# Fitting a nanobody to a YopX domain protein

A phenylalanine on a loop of the target lies where several of the nanobody's side chains meet. The target is a YopX domain-containing protein from Paenibacillaceae, and the binder is a 120-residue VHH. Nothing here has been tested at the bench: all structures and effects on binding are computed.

Target sequence: MRKIILKAVDEFDKKLYSVSAIDFKKNKISVQFKGNLENVYEFEDICIIQSTEMIDNNGNEVYESDLLSDGVKTFCINYNKSKGLYCGTEVNSVEEESLEVLLRRRFIVVGNFYTEKAR

Starting nanobody: QVQLVESGGGLVQAGGSLRLSCAASGSRRRFGYRGWYRQAPGKQREVVATSIGDGLIDYADSVKGRFTISRDNDKNTVDLQMNNLKPEDTADYYCRAQKLTFLAEIEDYWGQGTQVTVSS

Here is the predicted structure of the unmutated complex.
Amino acid sequence: MRKIILKAVDEFDKKLYSVSAIDFKKNKISVQFKGNLENVYEFEDICIIQSTEMIDNNGNEVYESDLLSDGVKTFCINYNKSKGLYCGTEVNSVEEESLEVLLRRRFIVVGNFYTEKAR
Amino acid sequence: QVQLVESGGGLVQAGGSLRLSCAASGSRRRFGYRGWYRQAPGKQREVVATSIGDGLIDYADSVKGRFTISRDNDKNTVDLQMNNLKPEDTADYYCRAQKLTFLAEIEDYWGQGTQVTVSS
């Protein structure tokens, strides 16, 4: 069974939260904030992060919004709807490459698009 | 609606300095990517400096050691300090910012530009 691992990031406090509910009618997402408390975000104010279920050569699980690099180029991992797969978009250009190819070329997680460091 | 507004451009003598600033409005979330680009007359737009996430900063070779990019996530601004300016730095300077949608799709935004003229 395909895993659905959903986390959300609020870049202002730079923390990952577990998603508890998504309301597509109202465009709201609920996350576990502290203990049993929930916080509710508008879609505009938060980013859902899906695990790609792929692992880099250092054993890091790769998530959407991760930055992958080979020391020369850096790509931000995102989902490409038109291709139906995870891709990296090169940060200084519009070039795109599939996540599978990036991992075969030994790209590793070096950071995150929003937070202070890689997970 | 997201808007990027540049400021700080103008006319400066060679060897002088300018500080460009780009303010973002219309987004509650911070931008993970901030960059400065420039376009001189008759040339293609080129990257000058970029700042991504926490501390991934890069510069074009032609400006290394002279330009410094900095960001203030609380104010949602990105600045470009330009020192030791040369006539070849004359260009329209553009702010670029990227964020991810709710579903982690890239949204890409550009400012309207600010003119920098460096006289010899």

Numbering is sequential along each chain, with no antibody scheme. Each design makes one replacement in the parent sequence, meaning the best so far, and is compared with it.

## Arg96→His

Binder Arg96, in CDR3, only grazes target Ser93 and Val94. Can a shorter, mostly neutral histidine stand in?

Result: The design ranks worse and has no reliable pose. Arginine's reach or charge may matter, though its faint contacts do not show how.

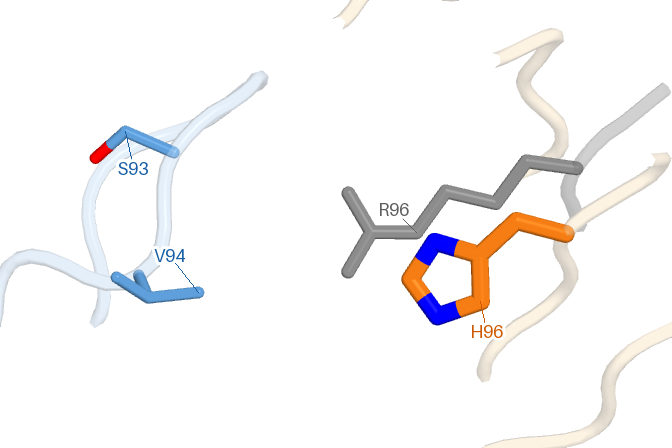
Arg96→His near Ser93 and Val94, with the old side chain gray, the new one orange and target residues blue. Each close-up shows one of several predicted models, with close polar atoms joined by dashes; the text counts only contacts that most of the models share.

## Lys99→Arg

Lys99 in CDR3 brushes target Phe113 and Tyr114. What does a different positive side chain do?

Result: Predicted affinity is higher, and this becomes the parent sequence. Arg99 is just as peripheral, so its own contacts do not explain the gain. Elsewhere, binder Ile52 reaches Phe113 and Ala104 forms a backbone hydrogen bond with target Tyr79, while binder Arg29 and Leu100 lose some contacts.

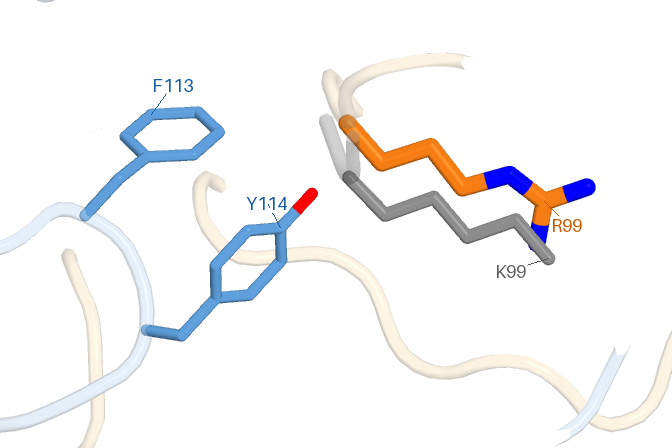
Lys99→Arg beside target Phe113 and Tyr114.

## Arg28→Thr

Arg28 in CDR1 forms a salt bridge with target Asp45. How does a small, neutral threonine compare?

Result: It scores below the parent, and its placement is uncertain. Threonine cannot make the salt bridge, which probably accounts for the loss.

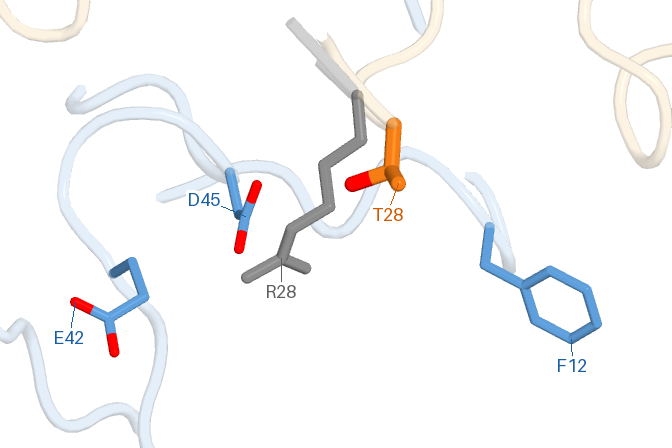
Arg28→Thr with target Phe12, Glu42 and Asp45.

## Arg29→Pro

Arg29, also in CDR1, rests against target Glu44. What happens when proline stiffens the loop?

Result: The modelled interaction gets weaker. Pro29 merely skims target Glu11. Losing a positive charge beside an acidic patch is a plausible cause, as is the constrained backbone.

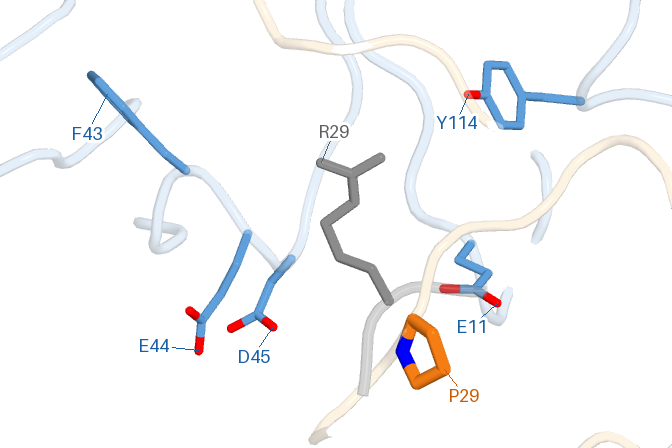
Arg29→Pro near target Glu11, Glu44 and Asp45.

## Leu100→Arg

Leu100 in CDR3 lies against target Ser65, and its backbone hydrogen-bonds to Tyr114. Does a long, charged side chain suit this spot?

Result: The design ranks far worse, with no dependable pose. Arginine may be too large, and its charge costly to bury.

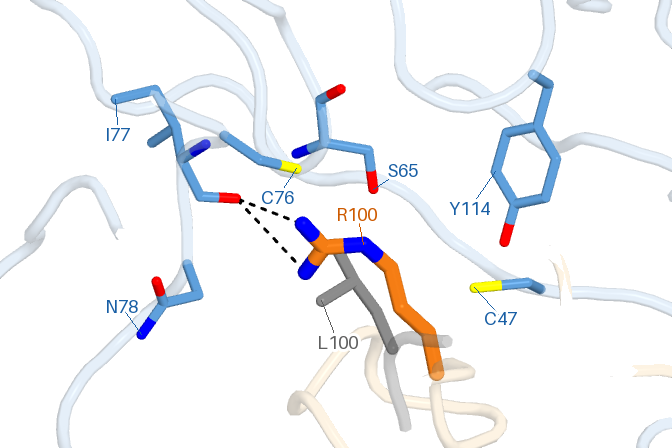
Leu100→Arg among target Ser65, Asn78 and Tyr114.

## Gly55→Ile

Gly55 in CDR2 makes glancing contact with target Glu116. What follows from adding a branched side chain?

Result: Predicted affinity is much lower, and the model cannot settle on a pose. The loop may need backbone angles that glycine adopts easily and isoleucine resists.

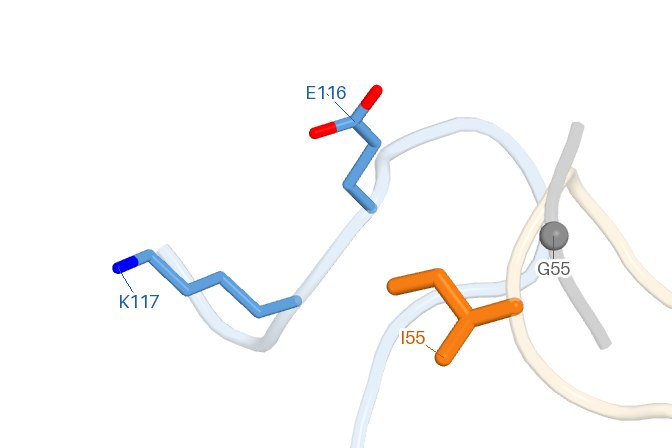
Gly55→Ile near target Glu116 and Lys117.

## Ile106→Met

Ile106 in CDR3 sits against target Asn78 and Thr89. How does a longer, unbranched side chain fare?

Result: It scores far above the parent and is carried forward. Met106 keeps Thr89 and reaches Cys76 and Phe113, while binder Thr50 gains a hydrogen bond to target Asn92. Flexible methionine probably fills a nonpolar space beyond isoleucine's reach.

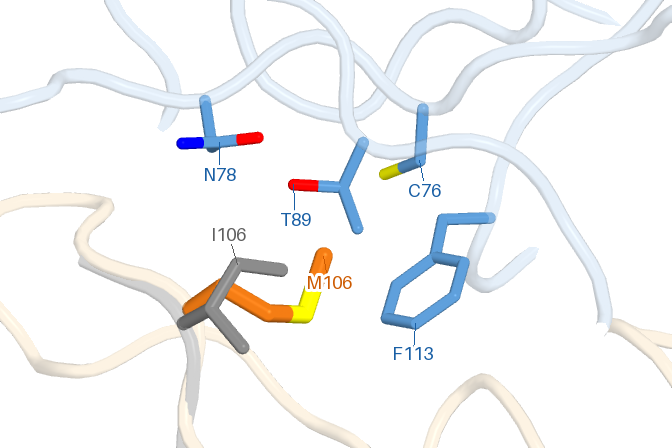
Ile106→Met among target Cys76, Asn78, Thr89 and Phe113.

## Tyr33→Arg

Tyr33 in CDR1 hydrogen-bonds to target Asn92 and presses against both it and Phe113. Can arginine, also a hydrogen-bond donor, do the same work?

Result: The replacement is predicted to be very damaging, and no trustworthy pose emerges. A charged chain seems a poor substitute for a ring beside Phe113.

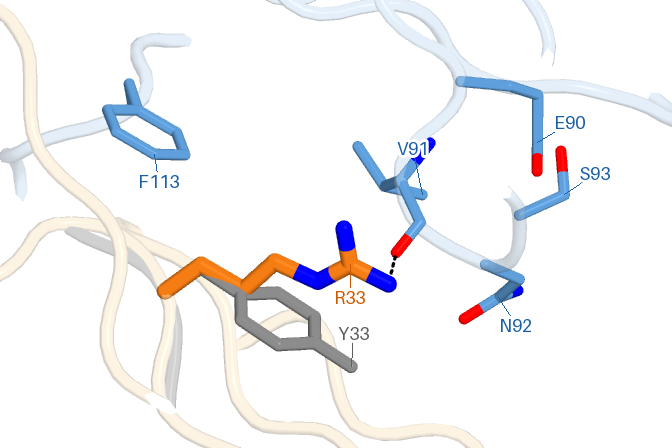
Tyr33→Arg with target Val91, Asn92 and Phe113.

## Tyr33→Ala

What if the same tyrosine, which bridges target Asn92 and Phe113, is trimmed to a methyl group?

Result: The design ranks worse. Ala33 still touches Phe113 but loses Asn92. The penalty is smaller than with arginine, suggesting that leaving a gap costs less than introducing a charge.

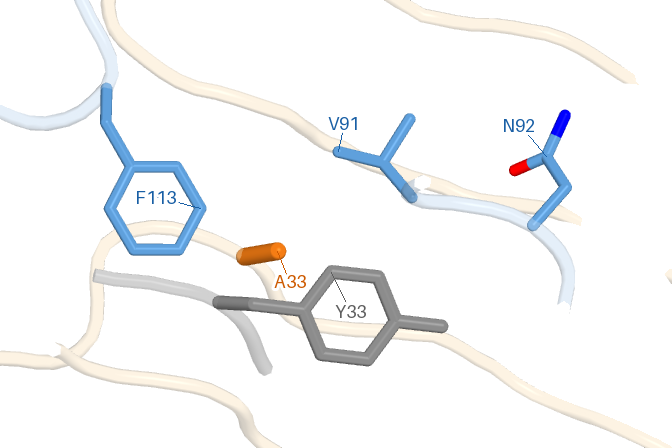
Tyr33→Ala with target Val91, Asn92 and Phe113.

## Leu100→Tyr

In the current parent, Leu100 contacts target Ser65, Phe113 and Tyr114. How does an aromatic ring compare?

Result: The modelled interaction gets much weaker, and the pose is uncertain. Tyrosine and arginine are both larger and more polar than leucine, so this position probably needs a compact, nonpolar side chain.

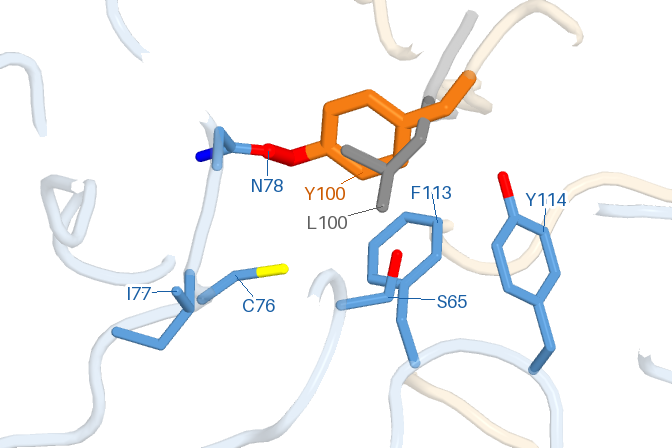
Leu100→Tyr among target Ser65, Phe113 and Tyr114.

## Arg30→Lys

Arg30 in CDR1 touches target Glu11, Lys14 and Tyr114 and hydrogen-bonds with Glu11 and Tyr114, but its charge sits near the positive Lys14. What changes with lysine?

Result: Predicted affinity is about the same, and the parent stays. Lys30 retains only the packing on Glu11, so arginine's other contacts apparently bring little net benefit.

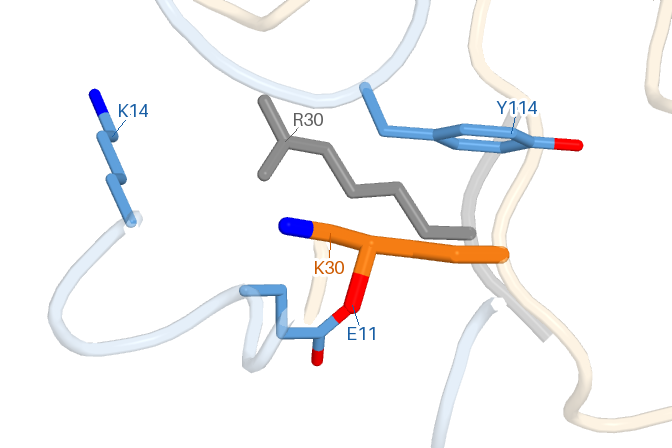
Arg30→Lys near target Glu11, Lys14 and Tyr114.

## Gly53→Ile

Gly53 in CDR2 makes a backbone-to-backbone hydrogen bond with target Phe113. What does a side chain do here?

Result: The design scores below the parent. Ile53 meets target Tyr114, but the backbone bond disappears, as do some contacts of binder Arg30 and Met106. The bulk probably keeps the two backbones apart.

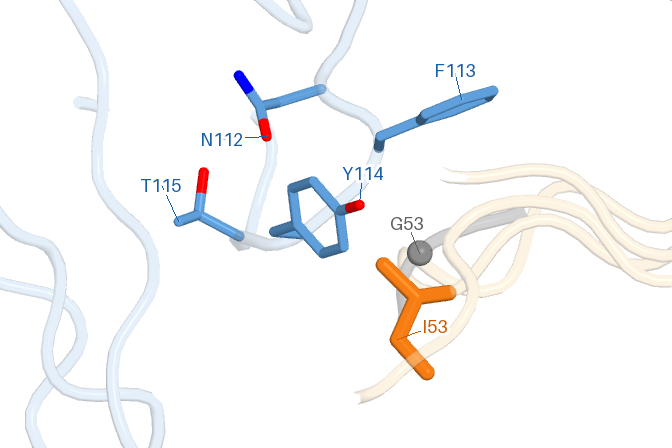
Gly53→Ile beside the target loop from Asn112 to Thr115.

## Asp54→Gly

Asp54 in CDR2 forms a salt bridge with target Lys14 and also lies against Glu116. What does removing its side chain do?

Result: The replacement is predicted to be tolerated but is not kept. Gly54 only brushes Glu116. Losing attraction to Lys14 may be offset by relieving repulsion from Glu116.

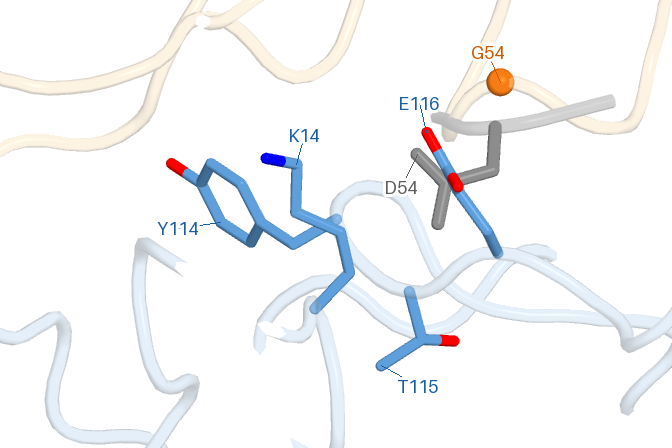
Asp54→Gly near target Lys14 and Glu116.

## Arg99→Tyr

Arg99 has only light contact with target Phe113 and Tyr114. How does a third aromatic ring sit beside those two?

Result: The design ranks level with the parent, which stays. Tyr99 makes the same faint contacts, with mixed gains and losses elsewhere. Positive charge evidently is not required here.

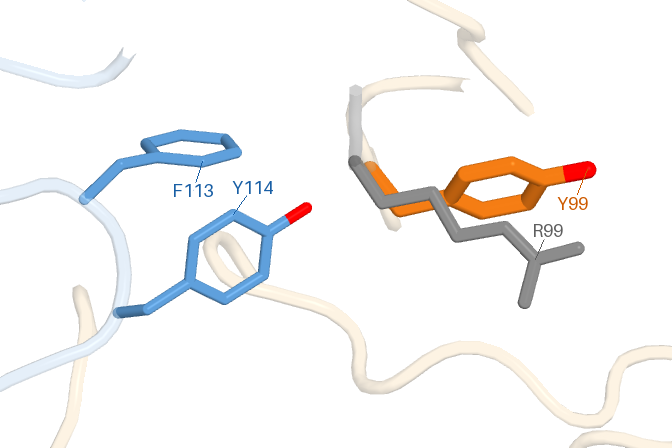
Arg99→Tyr beside target Phe113 and Tyr114.

## Met106→His

Met106 nestles against target Cys76, Thr89 and Phe113. Can histidine occupy that space?

Result: Predicted affinity is far lower, with no reliable placement. A rigid, polar ring probably cannot follow the nonpolar surface as methionine does.

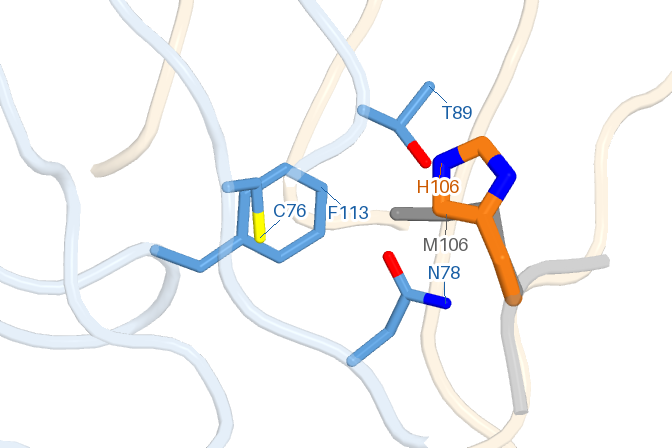
Met106→His among target Cys76, Thr89 and Phe113.

## Gly32→Arg

Gly32 in CDR1 scarcely meets target Phe113 and Tyr114. What does a long side chain do there?

Result: The modelled interaction is essentially unchanged, so glycine stays. Arg32 lies against both residues and hydrogen-bonds to their backbone, but binder Arg30 loses its hold on target Glu11 and Lys14. The gains and losses may cancel.

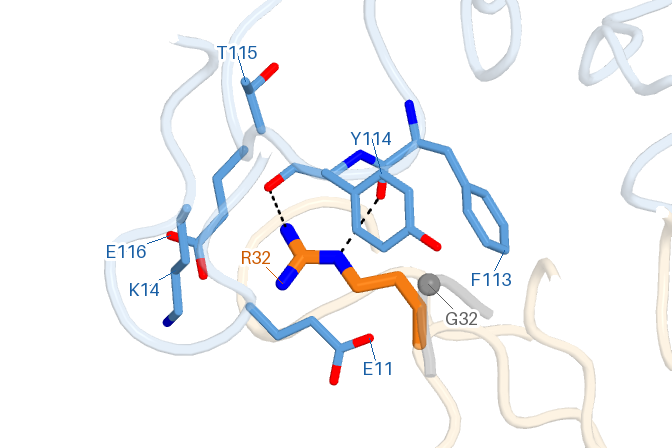
Gly32→Arg with target Glu11, Lys14, Phe113 and Tyr114.

## Arg30→Gly

Arg30 still contacts target Glu11 and Tyr114, close to the like charge of Lys14. What happens with no side chain at all?

Result: The replacement is predicted to be advantageous and joins the parent sequence. Gly30 only skims target Glu11 and Phe12, while framework Asn73 now lies against Phe12 and hydrogen-bonds to its backbone. Since lysine made no difference, shedding charge or bulk, or gaining flexibility, may let the binder settle closer.

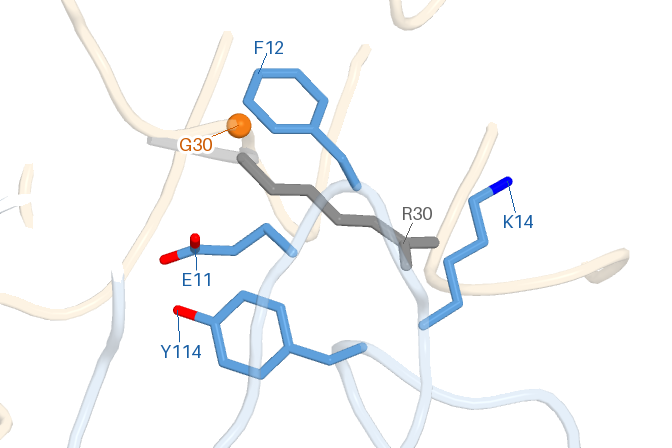
Arg30→Gly near target Glu11, Phe12, Lys14 and Tyr114.

## Tyr33→Glu

Tyr33 still joins target Asn92 and Phe113. Can a negative side chain serve them?

Result: The design ranks far worse. Glu33 touches Phe113 but loses Asn92, and binder Gln98 loses Phe113. Either charge costs more than alanine, suggesting that this position needs to be neutral.

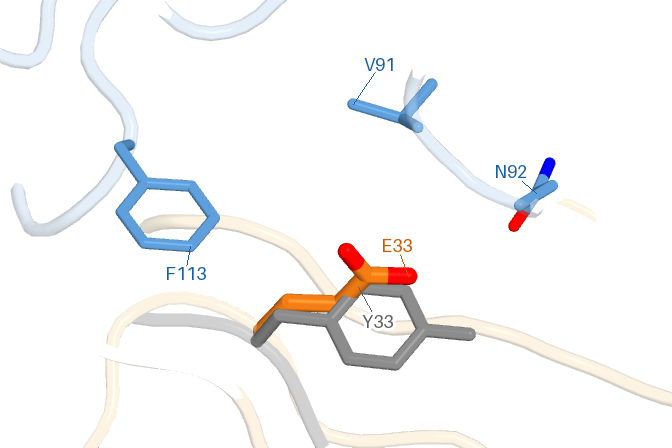
Tyr33→Glu with target Val91, Asn92 and Phe113.

## The resulting nanobody

The best design carries Lys99→Arg, Ile106→Met and Arg30→Gly. It ranks far better than the start, and its interface is predicted with confidence.

Final sequence: QVQLVESGGGLVQAGGSLRLSCAASGSRRGFGYRGWYRQAPGKQREVVATSIGDGLIDYADSVKGRFTISRDNDKNTVDLQMNNLKPEDTADYYCRAQRLTFLAEMEDYWGQGTQVTVSS

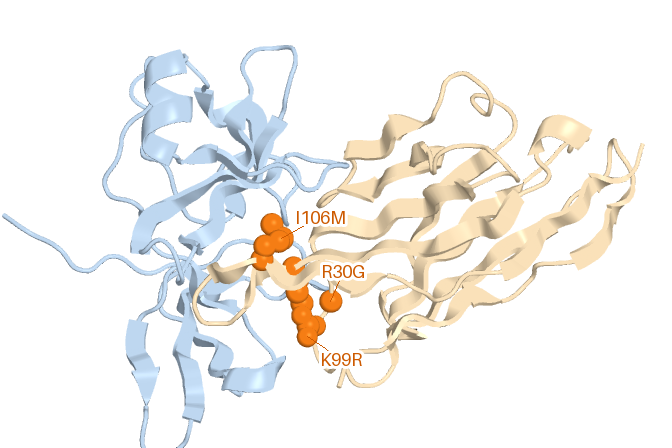
The final complex, with the target pale blue, the binder pale orange and side chains that differ from the start as orange spheres.

## What this target wants

The predictions favor uncharged side chains around target Phe113 and its neighbors. At binder position 33 that means tyrosine, which also hydrogen-bonds to Asn92. At 106 it means flexible methionine, reaching Cys76 and Phe113, and at 100 a compact leucine beside Ser65.

Toward the edges, they favor Arg28 and Arg29 facing the target's acidic Glu11, Glu44 and Asp45, and Arg96 near Ser93. Glycine is preferred at 53, where the backbone bonds to Phe113, and at 30 and 55. Positions 32 and 54 tolerate the replacements tried, and 99 accepts arginine or tyrosine.

The predictions argue against charge at 33, larger polar side chains at 100, histidine at 106 and branched bulk at 53 or 55. Extra contacts alone need not raise predicted affinity.